# Mutating a minibinder against a polymerase nucleotidyl transferase domain

The target is a polymerase nucleotidyl transferase domain-containing protein from Alphaproteobacteria.

Target sequence: MDAQTILAILRSHQAELTEAGVIHAGLFGSAARGESGPGSDIDIDILVEFAPGQPADVFAYAGLKAQVAALLPGRVDVIDRDAMRPAVRSRVLRDLQSAF

Starting binder: SDAEDAAIVEEIADLFTDLVNNLPEDREVLIDAIAEILQKMNKLKGNPAALRRALRKMKKAVDKMDPKLRKQKPAFRKWIRKLERDVEKLEQQ

Backbone model:
């Protein structure tokens, strides 16, 4: 699955993600660079930004992770922009393709 | 199938029991463990009875948590009550 297909899936579910408190979602990492393998070995890295005060707790955040993982194939990592670790930041800034 | 759903219920119960008995200090590890449980529950969306069985087992695991972890019980009970309400909504549809 290529980057544009992943971004399209995220866009098509924007209303649900917005209801969960997401104001920005994008793709980064190997899938954004077009370096993902085919099939079930795909690693998909999704950056999300939450509205202020969201997510309310760890359960809400886990719920969002599970929600996004259900939309996409392979292994899906969902990363909160505001909780971004320094080691991830440079990779994210280099590769980010925004869905919304 | 009923047999596949029963196996998933036991997987959820085992994962949750391990989680509450070995509660991670790292926030991301905790979030990922909860997300895995929810992903397995998503496989049971068509079977509210199986979801209720899984939730009953999860409630029992919270009740049996080590007394040293008792401060964490209310948050898990609140979360399970929310999941129960979500299952009730599925049945009404």
């Amino acid at each position: 699955m290529d980057a544009q297909t992943i971004l399209a899936i995220l866009r098509s579910h924007q209303a649900e993600l917005t209801e969960a408190g997401v104001i920005h979602a994008g793709l980064f990492g190997s899938a954004a660079r077009g370096e993902s393998g085919p099939g079930s070995d795909i690693d998909i890295d999704i950056l999300v930004e939450f509205a202020p005060g969201q997510p309310a707790d760890v359960f809400a955040y886990a719920g969002l992770k599970a929600q996004v993982a259900a939309l996409l194939p392979g292994r899906v990592d969902v990363i909160d922009r505001d909780a971004m670790r320094p080691a991830v930041r440079s990779r994210v800034l280099r590769d980010l393709q925004s869905a919304f | 199938s009923d047999a596949e759903d029963a196996a998933i219920v036991e997987e959820i119960a085992d994962l949750f029991t391990d989680l509450v008995n070995n509660l991670p200090e790292d926030r991301e590890v905790l979030i990922d463990a909860i997300a895995e449980i929810l992903q397995k529950m998503n496989k049971l969306k068509g079977n509210p009875a199986a979801l209720r069985r899984a939730l009953r087992k999860m409630k029992k695991a919270v009740d049996k948590m080590d007394p040293k972890l008792r401060k964490q019980k209310p948050a898990f009970r609140k979360w399970i009550r929310k999941l129960e309400r979500d299952v009730e909504k599925l049945e009404q549809q």

Nothing here was measured: all structures and effects on binding are computed predictions.

## Round 1: I31->Y

Problem: Does I31->Y, in binder helix 2, improve complementarity with the target?

Solution: No, predicted binding worsens sharply. I31 nestles against target V58, Y61, A62 and K65, whereas the tyrosine variant cannot be placed reliably. The ring is probably too bulky. The starting design remains the parent, the best design so far.

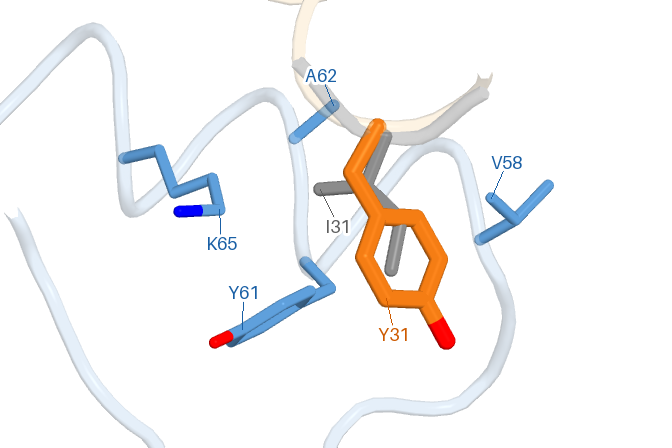
I31->Y beside target V58, Y61, A62 and K65, with the old side chain gray, the new one orange and target residues blue. Throughout, dashed lines are the polar contacts of just the one model drawn; the text counts only contacts that most of the models share.

## Round 2: R27->Q

Problem: True or false: compared with the parent, R27->Q in helix 2 changes binding very little.

Solution: True, as modelled. Both side chains rest on target V58, suggesting that this contact does not need arginine's charge. The parent keeps R27.

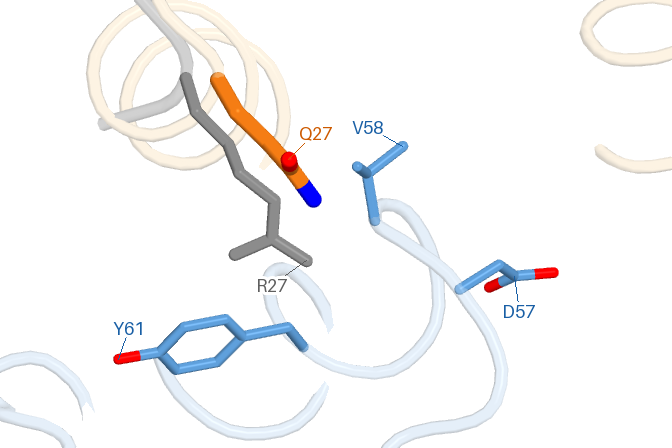
R27->Q with target D57, V58 and Y61.

## Round 3: E28->K/L30->F/D32->R

Problem: What verdict would you give E28->K/L30->F/D32->R, all in helix 2?

Solution: Unfavourable; predicted binding drops steeply, and the parent stays. Binder F30 gains packing on target V58 and F59, but the D32 salt bridge to target K65 disappears, and binder L38 leaves target A62. Neither K28 nor R32 holds a contact. Positive charges near K65 plausibly repel it, though no mutation is tested alone.

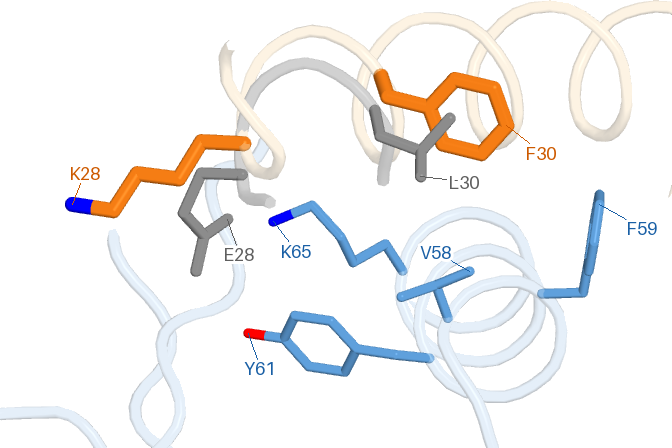
L30->F and E28->K with target V58, F59, Y61 and K65.

## Round 4: A75->N

Problem: Does A75->N, in helix 4, weaken or strengthen the association?

Solution: It is predicted to do neither. Both residues only graze target F59, and new packing by binder P74 on that ring brings no evident benefit. The parent keeps A75.

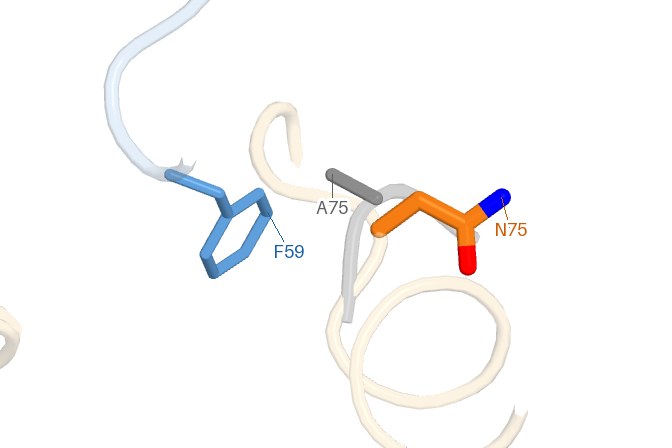
A75->N with target F59.

## Round 5: I34->V/L38->Q/A75->G

Problem: True or false: with I34->V/L38->Q/A75->G, the binder no longer binds as well as the parent.

Solution: True, it is expected to bind less well, so the mutations are dropped. In helix 2, V34 still meets target F59 and A62, while Q38 keeps target A66 but loses A62. G75, like alanine, skims F59. Reduced hydrophobic packing or glycine's poor helix propensity could be responsible.

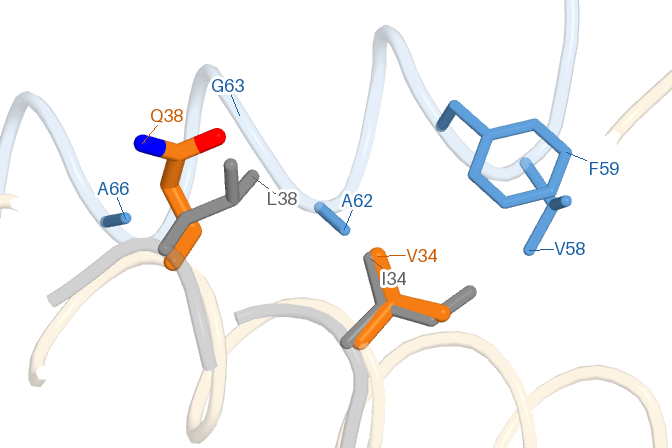
I34->V and L38->Q with target V58, F59, A62, G63 and A66.

## Round 6: I34->D

Problem: Does I34->D improve complementarity at the interface?

Solution: No, computed binding is far worse, and the parent stands. Binder I34 lies against target F59 and A62; with aspartate, no dependable bound arrangement emerges. Burying a charge on this nonpolar surface is probably too costly.

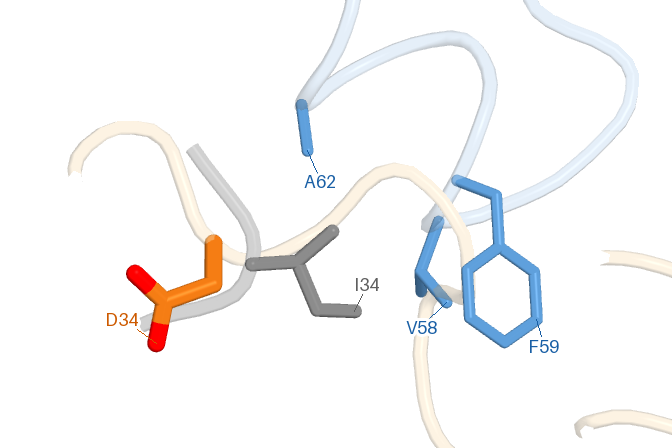
I34->D, laid onto the parent's pose, with target V58, F59 and A62.

## Round 7: E28->F/A35->L/Q39->E

Problem: True or false: E28->F/A35->L/Q39->E, along helix 2, changes binding very little.

Solution: False; predicted binding deteriorates, and the parent is retained. Binder L35 touches target K65 and A66, where alanine touched A62 and K65. F28 and E39 make no lasting contact, and binder D32 loses its salt bridge. Leucine may crowd the helix, but the effects cannot be separated.

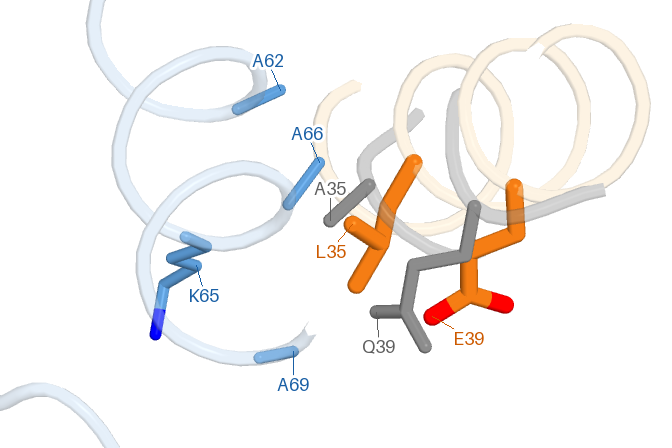
A35->L and Q39->E with target A62, K65, A66 and A69.

## Round 8: L38->M

Problem: What verdict would you give L38->M?

Solution: Neutral; modelled binding is flat. Binder L38 covers target A62 and A66, while methionine covers A62 and G63. This patch of small residues seems to accept either hydrophobic shape. The parent keeps L38.

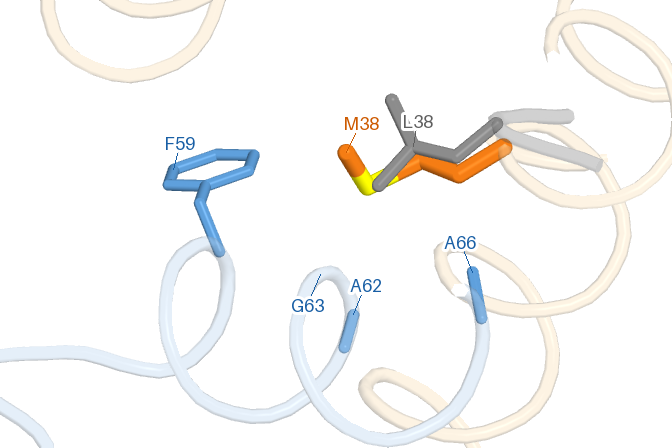
L38->M with target F59, A62, G63 and A66.

## Round 9: Q39->M

Problem: Does Q39->M weaken or strengthen the association?

Solution: Neither, according to the prediction. Methionine preserves glutamine's contact with target A66 and adds A69, perhaps too peripheral a gain to matter. The parent keeps Q39.

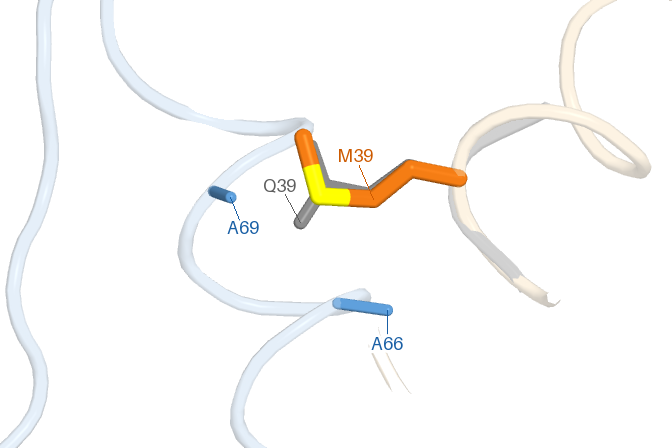
Q39->M with target A66 and A69.

## Round 10: I31->T

Problem: True or false: with I31->T, the binder no longer binds as well as the parent.

Solution: False; it is predicted to bind better. Threonine retains isoleucine's contacts with target V58, Y61, A62 and K65, and binder E28 now packs against Y61 and hydrogen-bonds to it. The smaller side chain may let helix 2 settle closer. This variant becomes the parent.

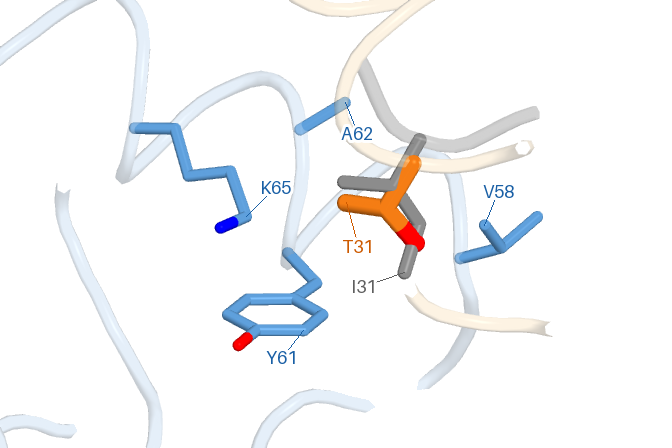
I31->T with target V58, Y61, A62 and K65.

## Round 11: W79->F

Problem: Does W79->F, in helix 4, improve complementarity with the target?

Solution: No, predicted binding worsens. Both rings lean on target F59, so the contact partner does not explain the loss; phenylalanine may simply cover less surface. The parent keeps W79.

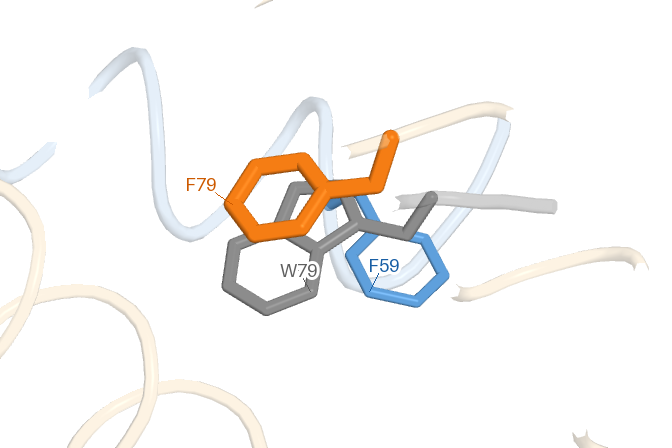
W79->F with target F59.

## Round 12: L30->I/D32->R/A75->L

Problem: True or false: L30->I/D32->R/A75->L changes binding very little.

Solution: False; computed binding deteriorates greatly, and the parent stays. In this parent, L30 packs against target V58 and A75 against target F59, but their replacements only brush them. R32 forfeits the salt bridge to target K65. Both variants carrying D32->R fare very poorly, which implicates charge reversal without isolating it.

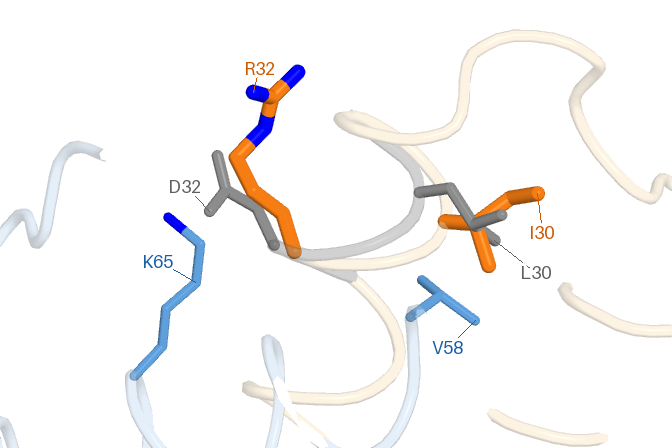
L30->I and D32->R with target V58 and K65.

## Round 13: T31->A/A75->S/W79->F

Problem: What verdict would you give T31->A/A75->S/W79->F?

Solution: Favourable; predicted binding goes up, making this the new parent. Binder A31 keeps target Y61 and K65 but gives up V58 and A62. S75 and F79 touch target F59, as their predecessors did. Since W79->F alone was unfavourable, the gain presumably comes from the other mutations or the combination. The contacts do not reveal which.

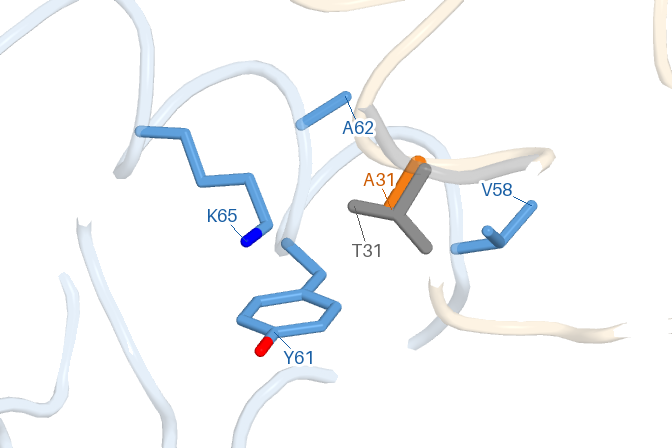
T31->A with target V58, Y61, A62 and K65.

## Round 14: L30->F/F76->L/F79->V

Problem: Does L30->F/F76->L/F79->V weaken or strengthen the association?

Solution: It weakens it greatly in the prediction, so the parent stands. Binder F30 adds target F59 to its V58 contact, and V79 still touches F59. However, binder L76 and S75 lose F59, and binder L38 loses target A66. Removing the helix 4 rings probably loosens the packing around F59, though F30 may also intrude.

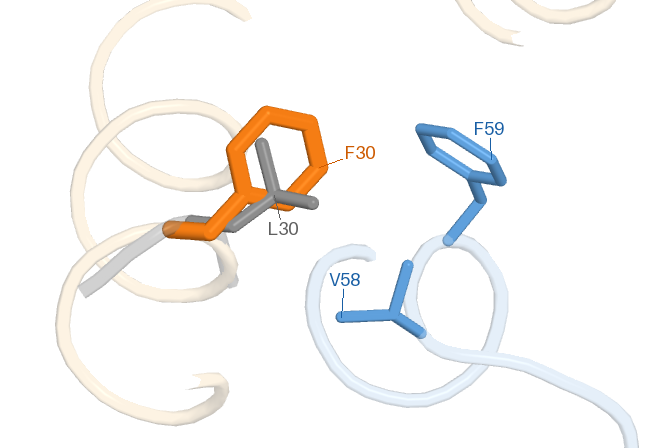
L30->F with target V58 and F59.

## Round 15: E28->I

Problem: True or false: with E28->I, the binder no longer binds as well as the parent.

Solution: True, it is predicted to bind far less well. Binder E28 now hydrogen-bonds to target Y61, forms a salt bridge with K65, and packs on Y61 and A83. Isoleucine merely grazes A83 and has no carboxylate, which likely explains the loss. The parent keeps E28.

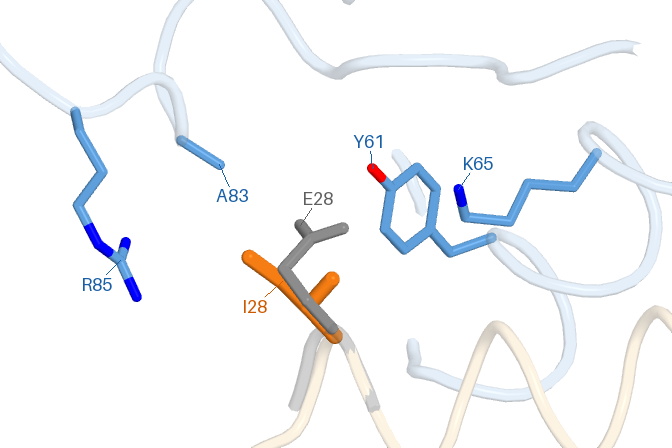
E28->I with target Y61, K65, A83 and R85.

## Round 16: F79->I

Problem: Does F79->I improve complementarity at the interface?

Solution: No, modelled binding worsens. Isoleucine still reaches target F59, but a branched chain may fit that ring less well than a flat aromatic face does. The parent keeps F79.

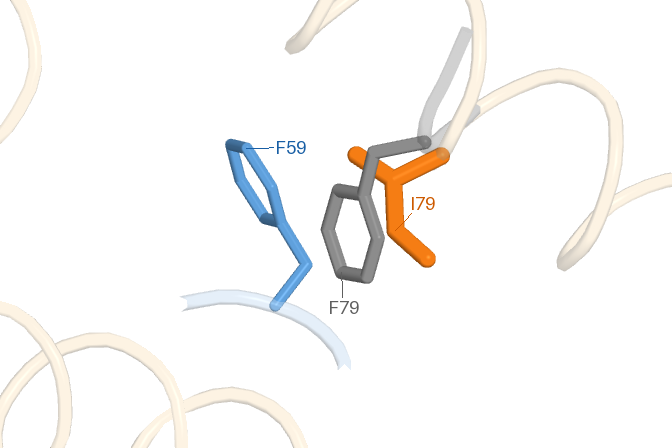
F79->I with target F59.

## The final design

The best design comes from round 13. It differs from the start by I31->A/A75->S/W79->F and is predicted to bind far better, with a confidently modelled interface.

Final binder: SDAEDAAIVEEIADLFTDLVNNLPEDREVLADAIAEILQKMNKLKGNPAALRRALRKMKKAVDKMDPKLRKQKPSFRKFIRKLERDVEKLEQQ

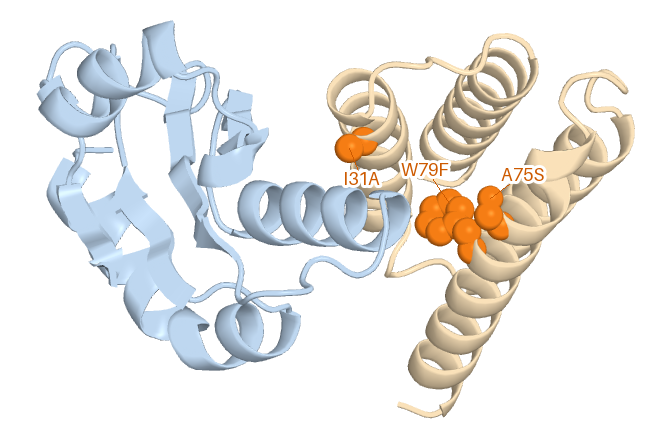
The final complex, with the target pale blue, the binder pale orange and side chains that differ from the start as orange spheres.

## What this target wants

The predictions favour a binder that covers the target's helical surface from V58 to A69 with nonpolar packing and sets acids beside K65. Binder E28 and D32 both pair with that lysine, and E28 also hydrogen-bonds to target Y61. Between them, binder position 31 does best small: threonine, or alanine as in the final combination.

Binder I34 and L38 supply hydrophobic contact across target F59, A62 and A66, with methionine tolerated at 38. Binder L30 meets target V58, and A35 fits against A62 and K65. In helix 4, the predictions favour aromatic rings against target F59, clearly at 79 and, on less direct evidence, at 76. Binder positions 27 and 39 accept the substitutions tried singly, while 75 tolerates alanine, asparagine or serine.

The predictions argue against a bulky ring at 31, a charge at 34, an aliphatic residue at 79, and giving up the acids that face target K65.